Side-chain changes in a minibinder modelled against a HigB family toxin

The target was a HigB family toxin from a type II toxin-antitoxin system of Acidobacteriota. The starting design was a helical minibinder of 92 residues, and it had no reliably modelled position on the toxin. All structures and binding effects described here were computed rather than measured, and they may be mistaken.

Target sequence: MRIISRKAFRMFSERHPESGPALDDFYGKIKRCSPSNMAEFRQTFPSADSVGDCIVFNVGGNKYRVIVHLDYEVQTMWIRFVLAHAEYDRERWKDDC

Starting binder sequence: QSELYRIMREFYRRLKEEKITPLSDAFDLFIEVLEKSGFKIDEKFREMLKKKMEELDKEYLSIKDEDDSPADDYYYVFHYLLDIVEKEREKQ

The predicted pose of the binder on its target:
């Protein structure tokens, strides 16, 4: 599945250097999968959750959240936000879902 | 599906179909797609968006990834501009 864009992960890891390996692992896993629906996606990412038009992933255990839009037809993931747990809990990201 | 997502998909589709490479042409296309979708972009706001785009270009396009096409790079950069456009519309 194509990700738009890996730059989202680099920008976050500049602010949170410890997140780099976990985000790199997530990127590699997404690049290698081609799920047709949410149920199939959860086989690879059990923590994947739908919130409005967004999908939320846990990355690095429970430390980071990756919030995306996903298009199964064109096999594309658009990265909306990469958040630390505290930023995610403030729920302002839902305004864009 | 959100209106913003639909706008970004149309922008991306046209970038690829028309093989748009120059950043200024991509910006003109982005404004056209917005206006066709019902947004009103006056000249002052257009100039602000252009300056922001140039800042984002310097920041993001310095990061190289062999897998990214020009359309992929512009999709990512221009989605930040769309967030600004949506927030400005909410003030109206």
């Amino acid at each position: 599945m194509r990700i738009i864009s890996r730059k989202a992960f680099r920008m976050f890891s500049e602010r949170h250097p410890e997140s780099g390996p976990a985000l790199d692992d997530f990127y590699g896993k997404i690049k290698r999968c081609s799920p047709s629906n949410m149920a199939e996606f959860r086989q690879t990412f059990p923590s994947a959750d739908s919130v409005g038009d967004c999908i939320v992933f846990n990355v690095g255990g429970n430390k980071y959240r990756v919030i995306v839009h996903l298009d199964y037809e064109v096999q594309t993931m658009w990265i909306r936000f990469v958040l630390a747990h505290a930023e995610y809990d403030r729920e302002r990201w839902k305004d864009d879902c | 599906q959100s209106e913003l997502y639909r706008i970004m998909r149309e922008f991306y589709r046209r970038l690829k179909e028309e093989k748009i490479t120059p950043l200024s042409d991509a910006f003109d296309l982005f404004i056209e797609v917005l206006e066709k979708s019902g947004f009103k972009i006056d000249e002052k706001f257009r100039e602000m968006l252009k300056k922001k785009m140039e800042e984002l270009d310097k920041e993001y396009l310095s990061i190289k990834d062999e897998d990214d096409s020009p359309a992929d790079d512009y999709y990512y950069v221009f989605h930040y501009l769309l967030d600004i456009v949506e927030k400005e519309r909410e003030k109206q």

1. The first mutant combined D to N at binder position 65, in a loop, with Y to R at position 75 and Y to I at position 76, both in helix 4. None of the original residues had assignable contacts. The predicted affinity declined, and the starting design remained the running best. The mutant also lacked a dependable pose, so the loss could not be traced to any one change.

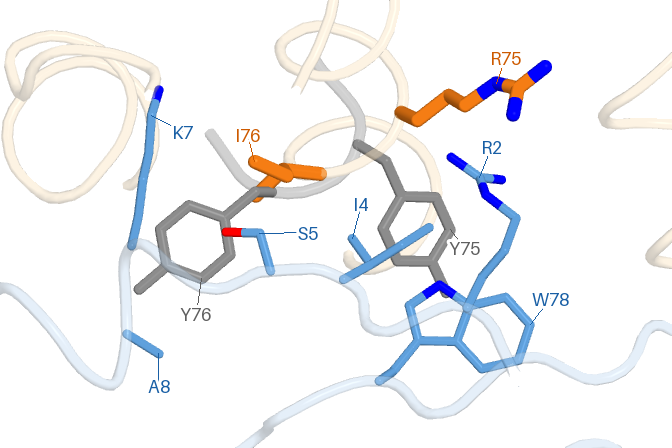
Y to R at position 75 and Y to I at position 76 near target I4, K7 and W78, with old side chains gray, new ones orange and target residues blue. Throughout, dashed lines are the polar contacts of just the one model drawn; a bond that most other predictions lack is treated as absent in the text.

2. The next change was I to V at loop position 63, where the isoleucine had no established partner. This binder was expected to bind about as avidly as the running best and was not kept. Shortening the side chain by one carbon left the placement unresolved.

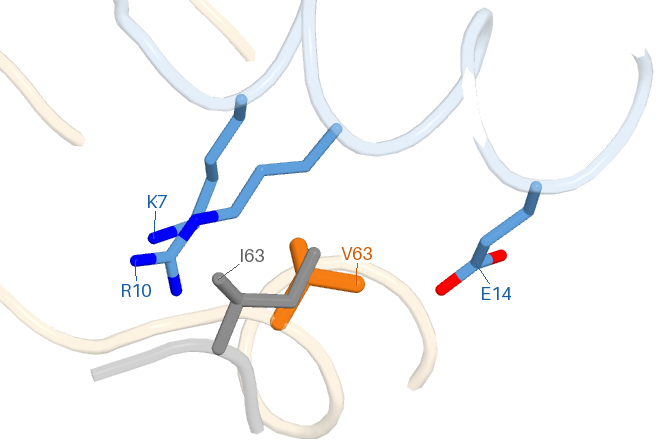
I to V at position 63, with target K7, R10 and E14.

3. The same isoleucine was then enlarged, I to F at position 63. The mutant came out roughly level with the running best in the predictions and was set aside. Neither a smaller nor a larger hydrophobic residue here had been enough to settle the binder on the toxin.

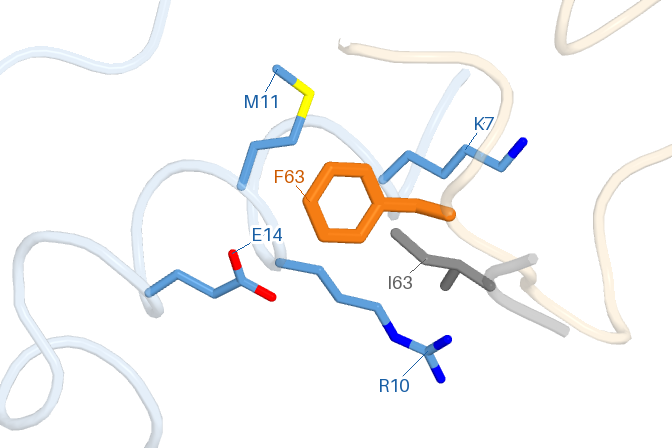
I to F at position 63, with target K7, R10, M11 and E14.

4. In helix 4, D to S at position 72 removed a negative charge whose contacts were unknown. Benchmarked against the running best, the mutant ranked lower for predicted binding and was dropped. Its pose was too uncertain to supply an explanation.

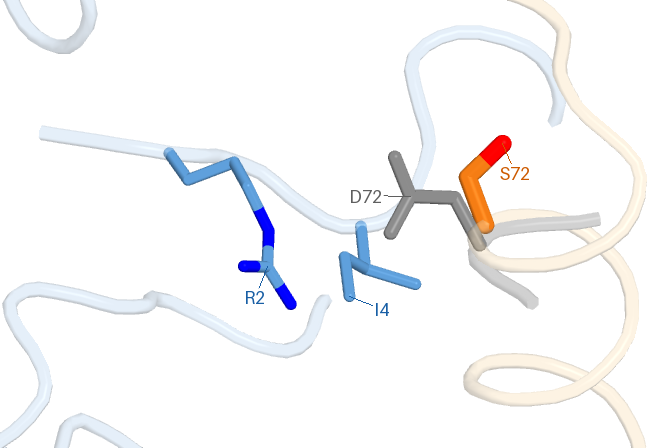
D to S at position 72, with target R2 and I4.

5. D to I at position 72 replaced the same aspartate with a branched hydrophobic residue. The change compromised the computed affinity and was also dropped, again with no trustworthy pose. Since both a polar and a nonpolar replacement had fared worse, the carboxylate itself may have been useful.

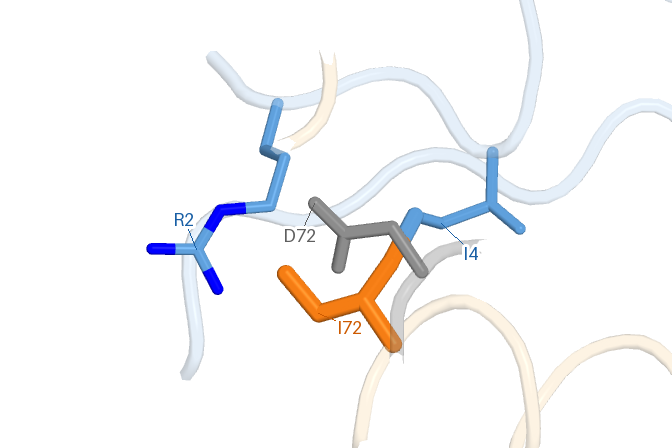
D to I at position 72, with target R2 and I4.

6. In helix 3, Y to V at position 60 exchanged a large aromatic residue, with no defined contacts, for a compact aliphatic one. The modelled affinity held about steady, and the change was not retained. Valine alone did not give the binder a definite site.

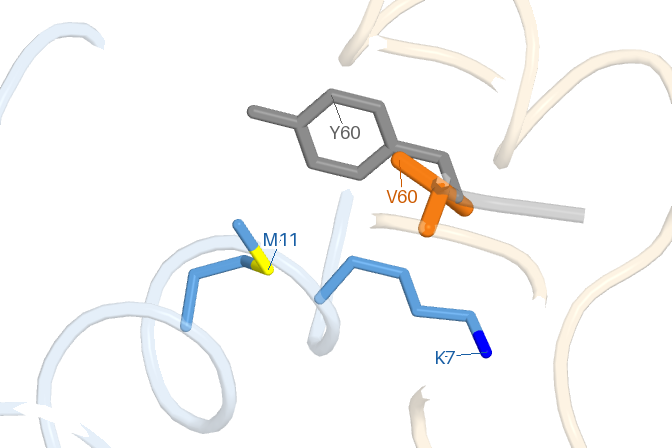
Y to V at position 60, with target K7 and M11.

7. S to R at position 2 placed a long, positive side chain in the N-terminal loop, where the serine had no known partner. The binder was predicted to bind about as avidly as the running best, which was still the starting design. No contacts could be assigned to the arginine.

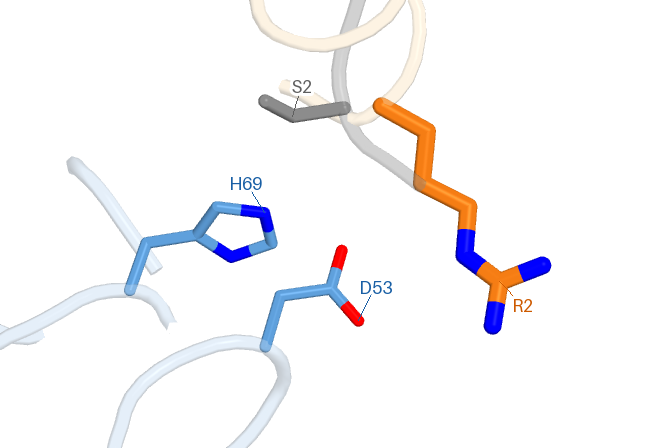
S to R at position 2, with target D53 and H69.

8. This mutant combined Y to V at position 60, D to E at loop position 67 and D to N at position 83 in helix 4, all at sites without established contacts. It came out far ahead in the predictions and became the running best, with all three changes carried forward. The binder now adopted a well-defined pose. Its V60 rested against target K7 and M11, and its N83 against target F81. Binder E67 formed a salt bridge with target R6 and both hydrogen-bonded to and lay against target Y27. Valine had done little alone, so at least one of the other changes was probably needed. The longer reach of glutamate and the loss of charge at position 83 were both plausible contributors, but this mutant could not separate them.

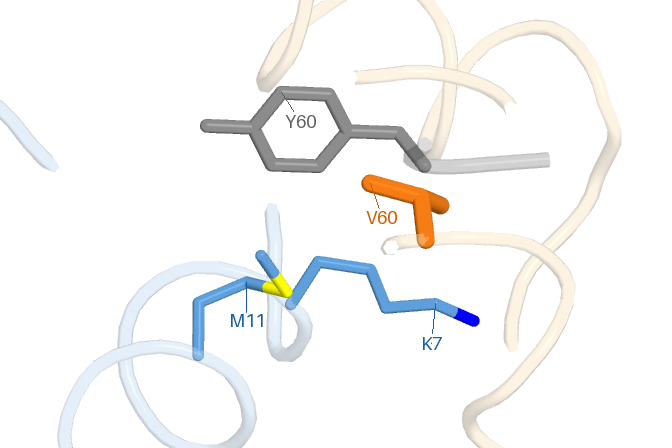
Y to V at position 60, with target K7 and M11.

9. L to K at position 4, in helix 1, replaced a leucine that lay against target D96. The mutant ranked far below the running best for predicted binding and was discarded. The defined pose was lost altogether. A lysine might have seemed a natural partner for an aspartate, but the result suggested that the nonpolar packing of leucine mattered more, whether against the target or within the binder.

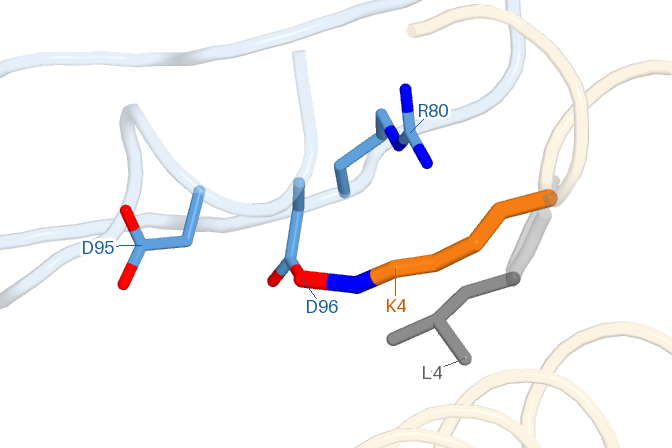
L to K at position 4, with target R80, D95 and D96.

10. Three changes were then made together: L to H at position 4, E to D at position 59 in helix 3, and D to A at loop position 65. Binder L4 had touched target D96, E59 had touched target M11, and D65 had formed a salt bridge with target R10. The combination severely compromised the computed affinity and was not kept. Once more no reliable pose remained. A second polar replacement for L4 was consistent with the previous result, but the shorter side chain at position 59 or the missing carboxylate at position 65 could also have been responsible.

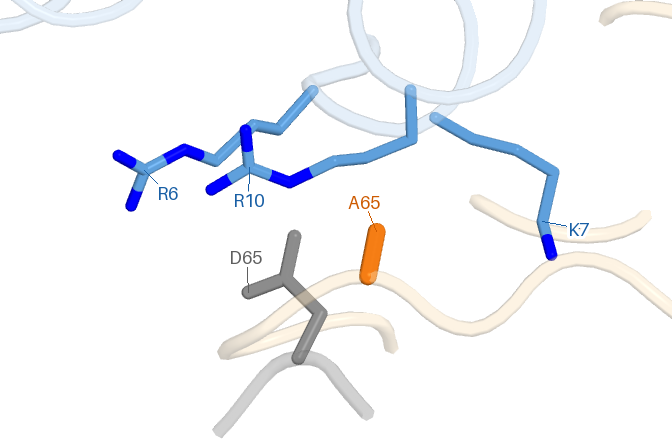
D to A at position 65, with target R6, K7 and R10.

11. R to I at position 9, in helix 1, altered a residue that rested on target W78. The predicted affinity improved, and this mutant became the running best. Isoleucine kept the contact with W78, while new backbone hydrogen bonds linked binder E3 and L4 to target D96, and binder V60 to target K7. A compact hydrophobic side chain probably suited the indole ring better than a flexible, charged one, and may have let the binder seat more closely.

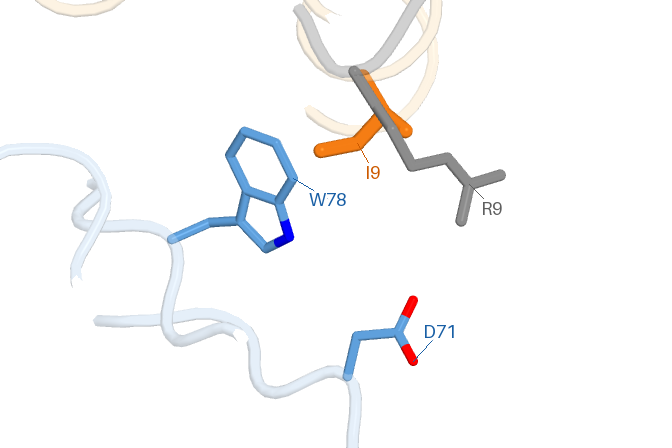
R to I at position 9, with target D71 and W78.

12. One turn earlier in the same helix, Y to M at position 5 replaced a tyrosine that lay against target H69 and W78. The binder was expected to bind more avidly than the running best and took its place. Methionine retained both contacts and also reached target R80, while binder D72 came to rest on target S5. The flexible, nonpolar chain presumably fitted among these strand residues more easily than a rigid ring had.

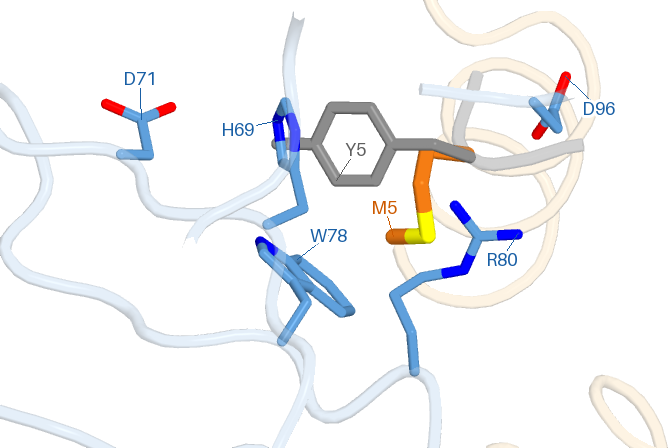
Y to M at position 5, with target H69, W78 and R80.

13. Y to I at position 75 changed a helix 4 tyrosine that touched target I4 and W78 and hydrogen-bonded to the backbone of target I79. The mutant came out behind the running best in the predictions, and tyrosine was retained. Isoleucine preserved the packing but had no hydroxyl for the hydrogen bond. Elsewhere, target R2 gained a hydrogen bond with binder Y12 and a salt bridge with binder D72, but also came near the like charge of binder K16. Binder I63 lost its backbone hydrogen bond to target K7, and binder D65 and D68 lost salt bridges to target R6 and K7, respectively. The tyrosine therefore seemed to help fix the orientation of the whole binder.

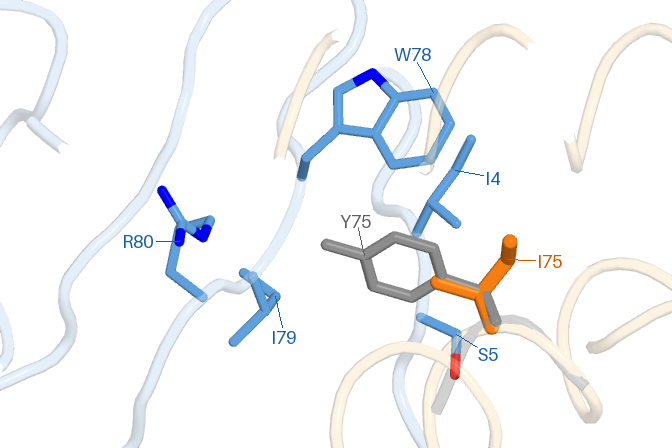
Y to I at position 75, with target I4, W78 and I79.

14. H to S at position 79, also in helix 4, shortened a residue that hydrogen-bonded to target R80 and lay against both R80 and F81. The mutant ranked below the running best for predicted binding and was not adopted. Serine made no lasting contact with the toxin, and binder D65 lost its salt bridges to target R6 and R10. Although polar, serine was probably too short to replace a ring that provided both packing and a hydrogen bond.

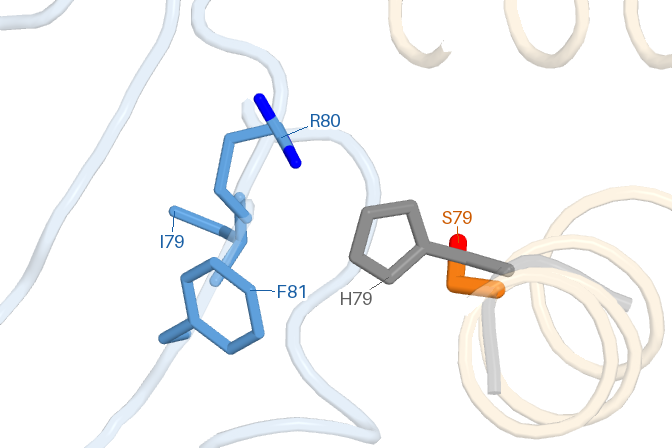
H to S at position 79, with target I79, R80 and F81.

15. Near the end of helix 4, E to N at position 90 neutralized a glutamate that sat close to the like charge of target D95. The change left the computed affinity essentially intact and was not carried forward. Asparagine made no persistent contact. Any repulsion had probably been weak, as would be expected between exposed charges at the edge of an interface.

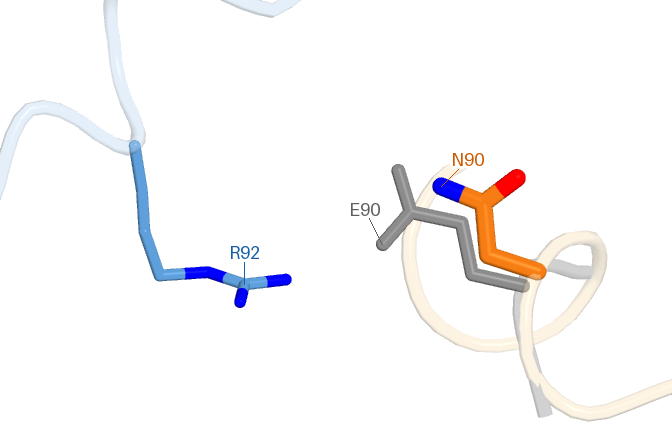
E to N at position 90, with target R92.

16. N to D at position 83 restored the starting residue in place of an asparagine that rested on target F81. The predicted affinity declined sharply, and asparagine was retained. Aspartate no longer touched F81 and instead lay near the negative charge of target D96. Binder S2 lost its hydrogen bond and packing with D96, although binder H79 gained a hydrogen bond to the backbone of target R80. Because asparagine and aspartate are nearly the same size, charge repulsion was the likely cause. This reversion isolated one of the changes in mutant 8 and suggested that it had contributed substantially there.

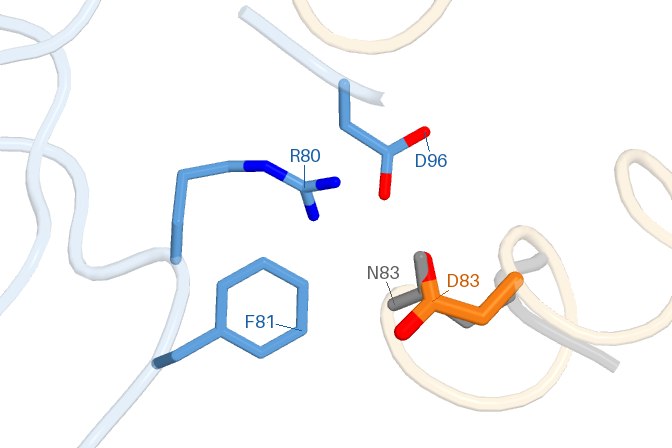
N to D at position 83, with target R80, F81 and D96.

The best design overall was mutant 12, which had a well-defined modelled interface and was predicted to bind far better than the starting design. It carried Y to M at position 5, R to I at position 9, Y to V at position 60, D to E at position 67 and D to N at position 83.

Final binder sequence: QSELMRIMIEFYRRLKEEKITPLSDAFDLFIEVLEKSGFKIDEKFREMLKKKMEELDKEVLSIKDEEDSPADDYYYVFHYLLNIVEKEREKQ

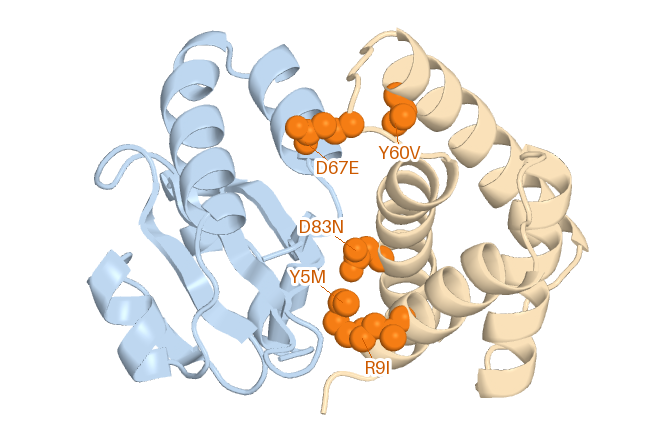
The final complex, with the target pale blue, the binder pale orange and the side chains that differ from the start as orange spheres.

Taken together, the predictions favored a binder that covered the toxin's strands around W78 with largely nonpolar side chains. Methionine at binder position 5 and isoleucine at position 9 served this surface, alongside Y12. From helix 4, the predictions preferred residues able both to pack and to hydrogen-bond: Y75 reaching the backbone of target I79, and H79 against target R80 and F81. Beside target D96, which the binder's N-terminal residues held through hydrogen bonds, they favored leucine at position 4 and a neutral asparagine at position 83.

The basic stretch of target R6, K7 and R10 was met in the model by the acidic binder residues D65, E67, D68 and D73, while binder V60, I63 and Y76 lay against target M11. These roles rested mainly on the modelled contacts rather than on isolated changes. Aspartate at position 72 was preferred to serine or isoleucine, though only in the starting design, and the charge at position 90 mattered little. The predictions argued most strongly against a negative charge at position 83 or a lysine at position 4, and also against trimming the hydrogen-bonding rings at positions 75 and 79.